The target was a four helix bundle protein from a Planctomycetota bacterium.

Target sequence: MASDGFRGLMVWQRSMDAAELVHSLSRSFPKDELYGMVSQLRRASTSVPMNIAEGYKRRRYKKDYVKFLIMAHGSEAEMETALELCVRFKYVDAERGSKLIAEYDEIGRMLSSLIDKIDGA

Starting nanobody, numbered sequentially along the chain: QVQLQESGGGLVQAGGSLRLSCAASGYTSGITYMGWYRQAPGKEREFVAAITRSGIPAYADSVKGRFTISRDNAKNTVYLQMNSLKPEDTAVYYCAAKKVGSLDEDYWGQGTQVTVSS

Predicted complex (target, then binder):
């Protein structure tokens, strides 16, 4: 089903999968983090694919597309930092944390590449 | 189809050092993560260290401060510098690499033996 529109973008697909993993992972976090770290992780992780999709629907205007992709990139960076904190707080083990950070690192590289392609074209 | 080849294992006295290498070949585009796991006889395979394409490292608590992971993206090679080796570091060390889309390891090397004698 990676056919049309923003659903055909690999960066959107990967960010959707990553958000699902974050949701699943955060279910085991301490209950006192429900409105802290859990809320922050889920908000930032869902913002990535949401901003990609909105930027895509506005792509007729290059500046709008780039603006939303930059916002997605910012949320991706927030996820990298938040996940490093989760590892330090022992909410996530180093192995699982490093894999998810690596996924967000790659999403960020894809966003940067897409932004450059649109801007430098 | 990624092939991973480890090297640098061997026998070393406690307190010594070894440097492991893992070279990836084949379809290496899309590798986001490379790392090391180890398995001692009768034990489960355990995470040792990993590094992202941007060079962000992670370490198991048991090796922090003693092991250093690094990566040469141009050569698709990851290195594990192991210092202050202990007998409990004795294991077969496996290189692992991950491509897109999951937390599962996509590819594994055949392993290299590290033996630390007291």
């Amino acid at each position: 089903m990676a056919s049309d529109g923003f659903r055909g973008l690999m960066v959107w697909q990967r960010s959707m999968d990553a958000a699902e993993l974050v949701h699943s992972l955060s279910r085991s976090f301490p209950k006192d983090e429900l409105y802290g770290m859990v809320s922050q992780l889920r908000r930032a992780s869902t913002s990535v694919p949401m901003n990609i999709a909105e930027g895509y629907k506005r792509r007729r205007y290059k500046k709008d597309y780039v603006k939303f992709l930059i916002m997605a990139h910012g949320s991706e960076a927030e996820m990298e930092t938040a996940l490093e904190l989760c590892v330090r707080f022992k909410y996530v083990d180093a192995e699982r944390g490093s894999k998810l950070i690596a996924e967000y690192d790659e999403i960020g590289r894809m966003l940067s590449s897409l932004i450059d392609k649109i801007d430098g074209a | 189809q990624v092939q991973l080849q480890e090297s640098g294992g061997g026998l070393v006295q406690a307190g010594g050092s070894l440097r492991l290498s893992c070279a990836a070949s084949g379809y290496t585009s899309g590798i986001t993560y490379m790392g090391w796991y180890r398995q001692a006889p009768g034990k489960e395979r355990e995470f040792v260290a990993a590094i992202t394409r941007s060079g962000i490292p992670a370490y198991a608590d048991s090796v922090k401060g003693r092991f250093t992971i690094s990566r040469d993206n141009a050569k698709n090679t990851v290195y594990l510098q192991m210092n202050s080796l202990k007998p409990e570091d004795t294991a077969v060390y496996y290189c692992a690499a991950k491509k897109v889309g999951s937390l599962d390891e996509d590819y594994w090397g055949q392993g290299t033996q590290v033996t630390v004698s007291s």

All structures and effects on binding were computational predictions, not measurements.

## Candidate 1

K98->M with V100->S, both in CDR3, shifted predicted binding sharply upward. K98 had only grazed target E103, whereas M98 packed against target K99. V100 had scarcely reached target R14, whereas S100 hydrogen-bonded to both R14 and E103. A small hydroxyl plausibly suited this charged patch, although neither substitution was tested alone. The pair became the template.

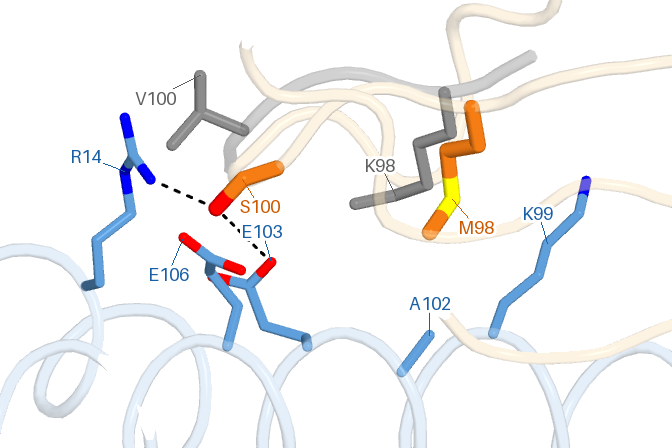
V100->S and K98->M near target R14, K99 and E103, with old side chains gray, new ones orange and target residues blue. Here and below, any dashes link polar atoms that lie close in one sampled model; a bond that most other predictions lack is treated as absent in the text.

## Candidate 2

Once Y33->Q (CDR1) and A50->L (CDR2) were made, the predicted interaction was severely undermined. Y33 had lain against target S98, K99 and A102, and A50 just short of target S98. The variant could not be placed reliably, so lost aromatic packing and crowding by leucine remained only possible causes. The template was kept.

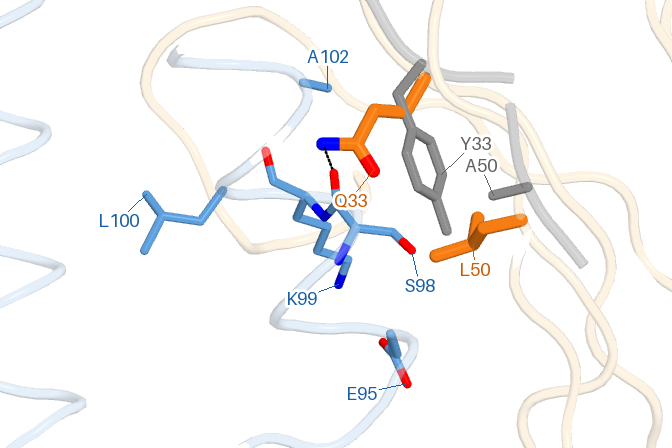
Y33->Q and A50->L near target S98, K99 and A102.

## Candidate 3

As for T32->P (CDR1) with A50->V, the binder was predicted to bind much worse. P32 added target A102 to threonine's contact with E106, and V50 still only brushed target S98. However, Y33 lost its packing on target S98, S54 its backbone hydrogen bond to target D105, and I56 its contact with target I101. A rigid proline or a bulkier residue 50 may have disturbed these neighbors. Neither was retained.

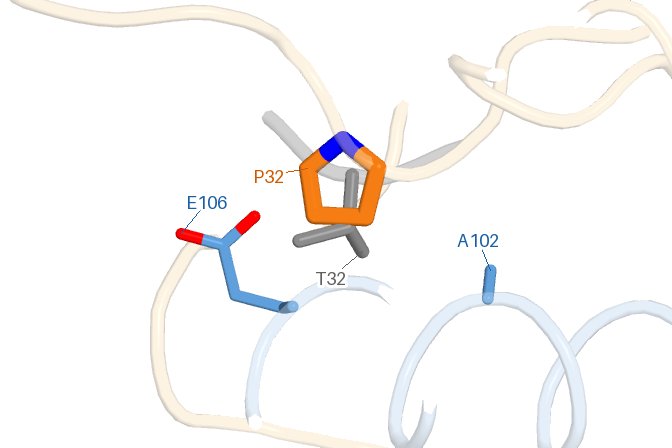
T32->P beside target A102 and E106.

## Candidate 4

Our calculations indicated that R53->Q (CDR2) with S100->K strongly disfavored complex formation. R53 had formed a salt bridge with target E106 and packed on target R109 despite their like charges. With that bridge and the S100 hydrogen bonds gone, the binder shifted: Q53 grazed target D119, and K100 packed on target S113 and paired with D116. G101 also lost its backbone hydrogen bond to target E103. The new salt bridge apparently did not compensate, and the template stood.

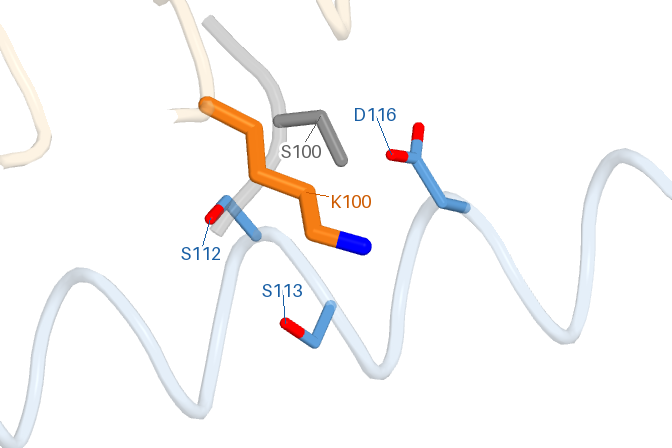
S100->K near target S113 and D116, with the old binder laid onto the new pose.

## Candidate 5

T52->I with S54->N, both in CDR2, moved predicted binding upward. T52 had packed on target A102, and I52 also reached I101, plausibly covering this nonpolar patch better. N54 traded serine's backbone hydrogen bond for packing on target D105 while still hydrogen-bonding to it. Elsewhere, S100 gained contact with target E106 and I56 left target I101. Both substitutions entered the template.

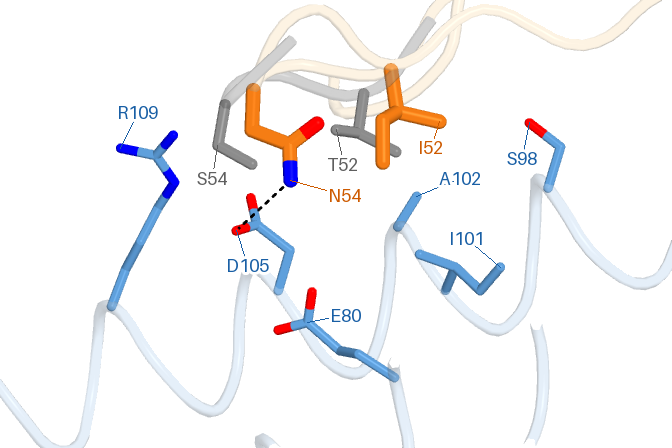
T52->I and S54->N near target I101, A102 and D105.

## Candidate 6

With I52->L and S100->L in place, the modelled interaction was greatly weakened. L52 added target S98 to the I101 and A102 contacts. L100 still packed on target E106 but could not make serine's hydrogen bond to target R14. The packing of N54 on target D105 and the bond from G101 to target E103 also disappeared. The polar losses probably outweighed the added packing, and the pair was dropped.

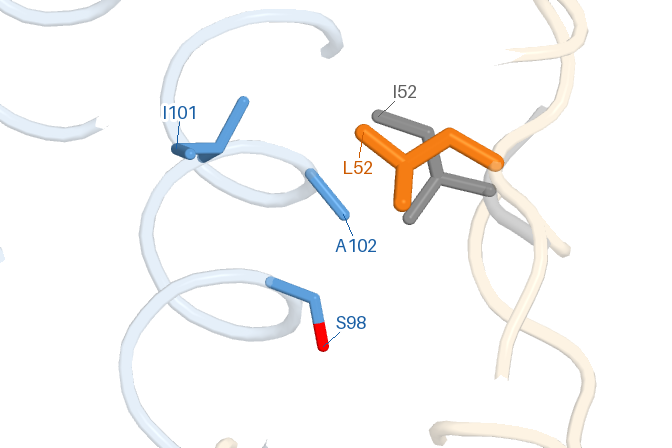
I52->L against target S98, I101 and A102.

## Candidate 7

In the case of L103->I (CDR3), the binder was predicted to bind better. Leucine had packed on target L21 and K99, and isoleucine kept only L21, so the contacts did not explain the gain. I103 was carried forward.

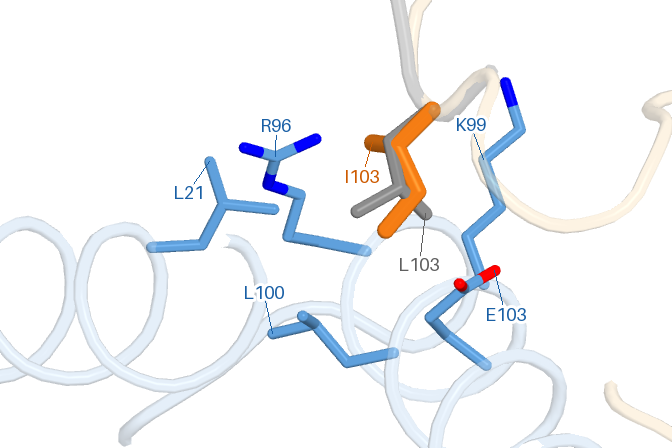
L103->I near target L21 and K99.

## Candidate 8

The calculations indicated that A50->I with Y59->N, both in CDR2, heavily disfavored the complex. Residue 59 only skimmed target A94 in either form, while I50 now pressed on target S98 and K99. Y33 and framework Y37 gained hydrogen bonds to target K99, and I52 reached target S98. However, packing was lost between Y33 and target S98, M98 and target K99, and S100 and target E106. As in candidates 2 and 3, enlarging residue 50 may have crowded its neighbors. The template was unchanged.

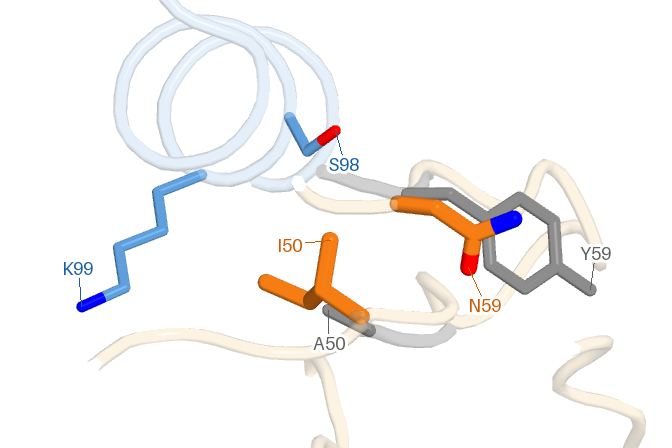
A50->I and Y59->N, shown with target S98 and K99.

## Candidate 9

Y59->H with G101->R (CDR3) sent predicted binding steeply downward. H59, like tyrosine, hardly met target A94. R101 lost glycine's backbone hydrogen bond to target E103 and only grazed target R14. Binder D106 moved away from the like-charged target E95, but this evidently did not offset the loss. Both substitutions were discarded.

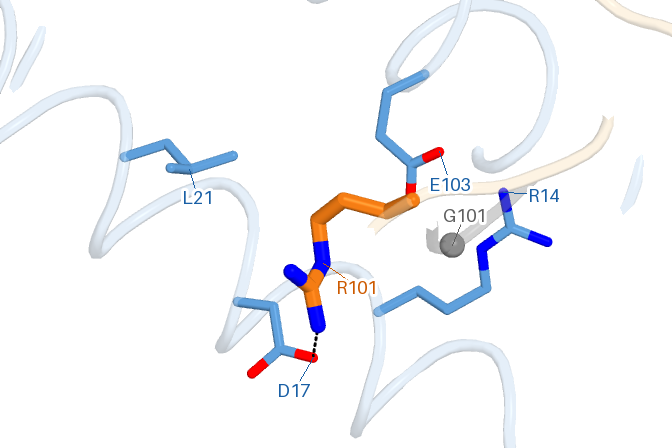
G101->R near target R14 and E103.

## Candidate 10

Once I52->L and I103->F were introduced, the predicted interaction was weakened. L52 again reached target S98, and F103 extended beyond target L21 to K99, L100 and E103. Meanwhile, T32 lost its packing on target E106, and N54 on target D105. Broader local contact thus seemed to come at a cost to CDR1 and CDR2, and both isoleucines stayed.

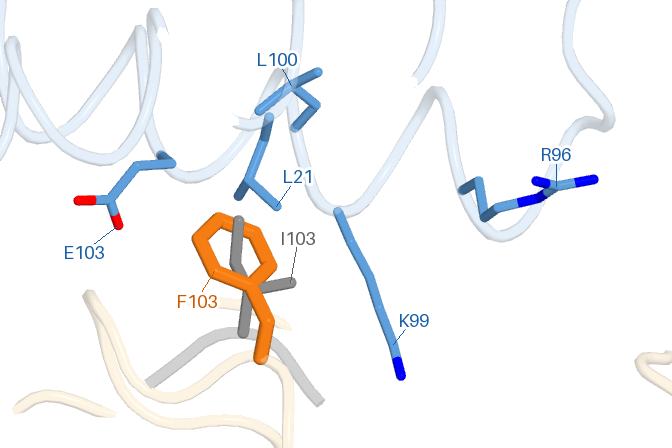
I103->F against target L21, K99, L100 and E103.

## Candidate 11

As for R53->Y with S100->D, the binder was expected to bind worse. Y53 kept the packing on target R109 and removed the charge repulsion, but gave up the salt bridge to target E106. D100 lost serine's hydrogen bond to target R14 and its packing on E106, perhaps because nearby target glutamates repelled it. I103 gained a backbone hydrogen bond to target K99, but the template was retained.

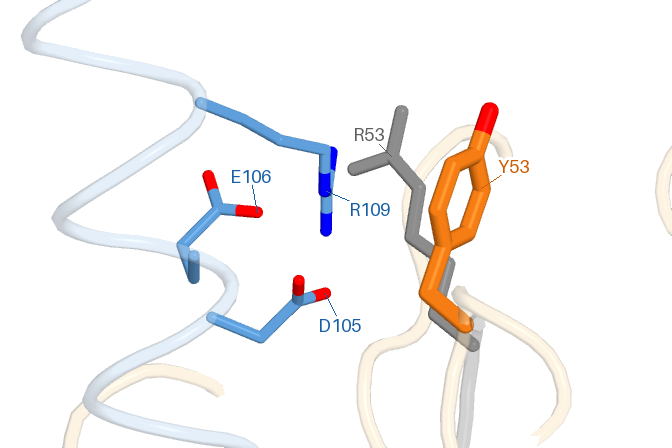
R53->Y near target E106 and R109.

## Candidate 12

Our calculations indicated that G101->R alone strongly disfavored complex formation. R101 packed on target L21 and E103 and formed a salt bridge with E103, replacing glycine's backbone hydrogen bond. Binder D106 again withdrew from target E95, but S100 lost its contacts with target R14 and E106. Glycine probably allowed a loop shape that arginine could not, which would also account for candidate 9. G101 was kept.

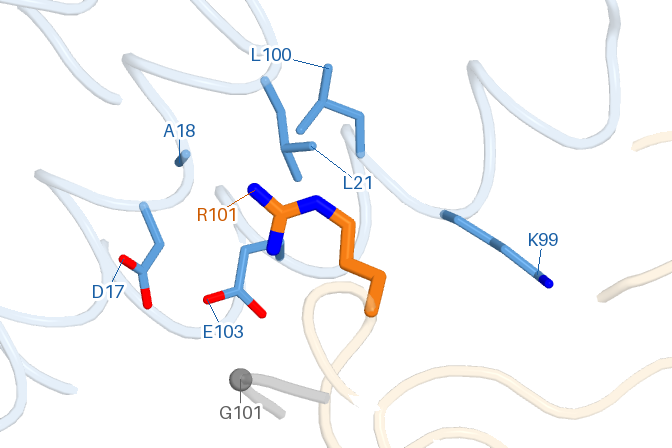
G101->R near target L21 and E103, with the old binder laid onto the new pose.

## Candidate 13

T32->V with I56->L (CDR2) moved predicted binding upward. Valine, similar to threonine in shape but nonpolar, kept the contact with target E106 and added A102. I56 had only brushed target E84, whereas L56 packed on both E84 and I101. Either or both may have improved nonpolar coverage with little change in size. The pair became the template.

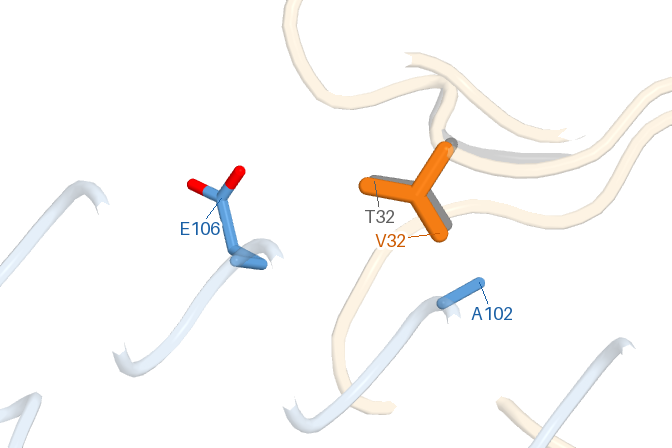
T32->V against target A102 and E106.

## Candidate 14

After I52->F and L56->Y, the predicted interaction was badly undermined. In the template, I52 packed on target S98, I101 and A102, and L56 on target E84 and I101. The variant had no dependable placement, possibly because the aromatic rings were too large for the space around target I101. Neither was adopted.

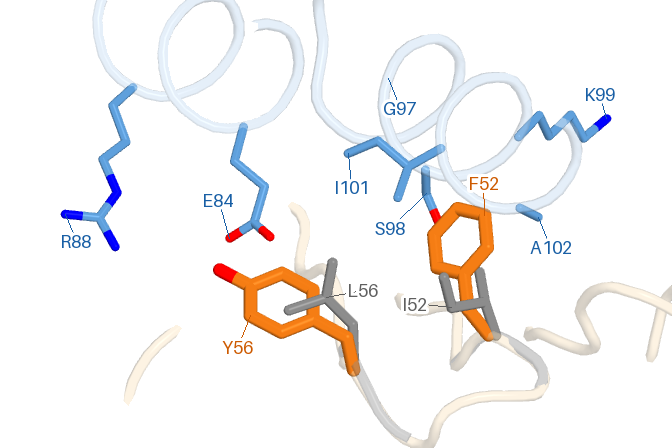
I52->F and L56->Y near target E84, S98, I101 and A102, with the variant laid onto the earlier design's pose.

## Candidate 15

With V32->W, the binder was predicted to bind far worse. Valine had fitted against target A102 and E106, whereas the tryptophan variant yielded no trustworthy binding geometry. The indole was probably too bulky for this position, and V32 remained.

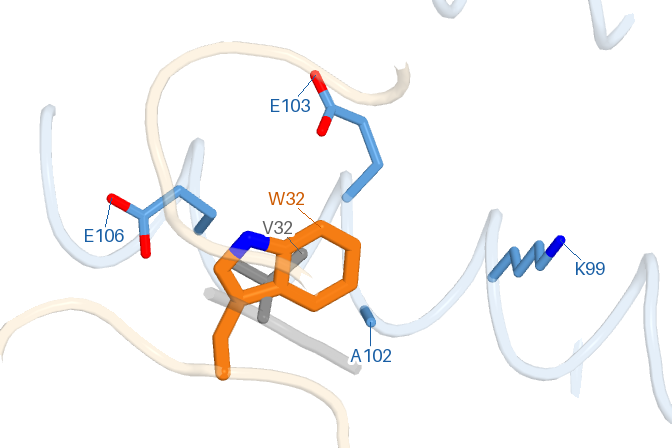
V32->W near target A102 and E106.

## Candidate 16

The calculations indicated that I52->E with D106->G (CDR3) greatly disfavored the complex, and its arrangement was left uncertain. E52 put a charge where isoleucine had covered target S98, I101 and A102. G106 removed an acid close to target E95, but also its salt bridge to target K99. Either change could have been responsible, and the template stood.

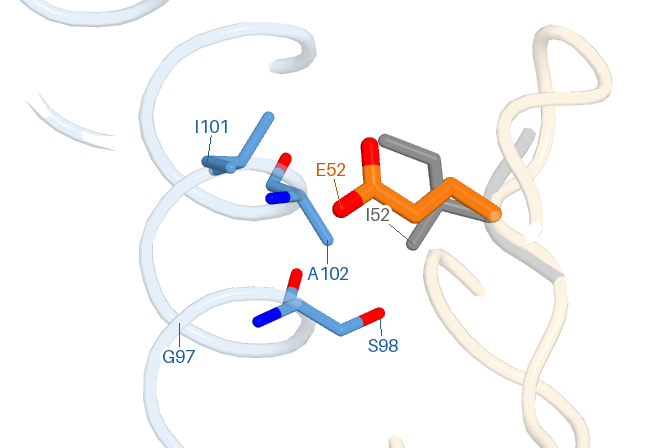
I52->E near target S98, I101 and A102, with the variant laid onto the earlier design's pose.

## Final design and target preferences

Candidate 13 was the best design overall, carrying T32->V, T52->I, S54->N, I56->L, K98->M, V100->S and L103->I. Its interface was modelled with confidence, and its predicted binding far exceeded that of the starting nanobody.

Final sequence: QVQLQESGGGLVQAGGSLRLSCAASGYTSGIVYMGWYRQAPGKEREFVAAIIRNGLPAYADSVKGRFTISRDNAKNTVYLQMNSLKPEDTAVYYCAAMKSGSIDEDYWGQGTQVTVSS

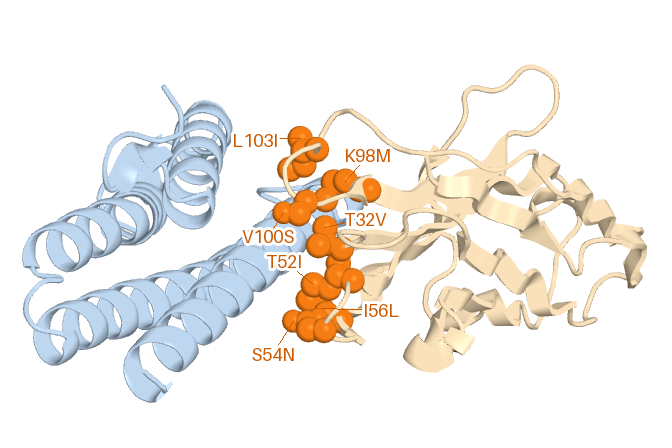
The whole final complex, with the target pale blue, the binder pale orange and side chains that differ from the start as orange spheres.

The predictions favored moderately sized aliphatic side chains along the target helix bearing S98, K99, I101 and A102, supplied by binder V32, I52, L56 and M98 alongside the aromatic Y33. Isoleucine was also preferred to leucine at binder position 103. Framework Y37 and F47 covered target E95 and A94, and framework D61 paired with target K90, although these positions were never varied.

The surrounding charged residues appeared to need specific partners: binder R53 for target E106, N54 for target D105, and D106 for target K99. In CDR3, the favored arrangement was a small hydroxyl at 100 for target R14 and E103, followed by glycine at 101, whose backbone bonded to target E103.

The clearest changes to avoid were tryptophan at binder position 32 and arginine at 101, each unfavorable alone. Paired substitutions also argued, less directly, against enlarging A50, replacing Y33, R53 or S100, and placing leucine, phenylalanine or glutamate at 52. Added contacts generally did not improve predicted binding when they came at the expense of the polar contacts with target R14, E103, D105 and E106.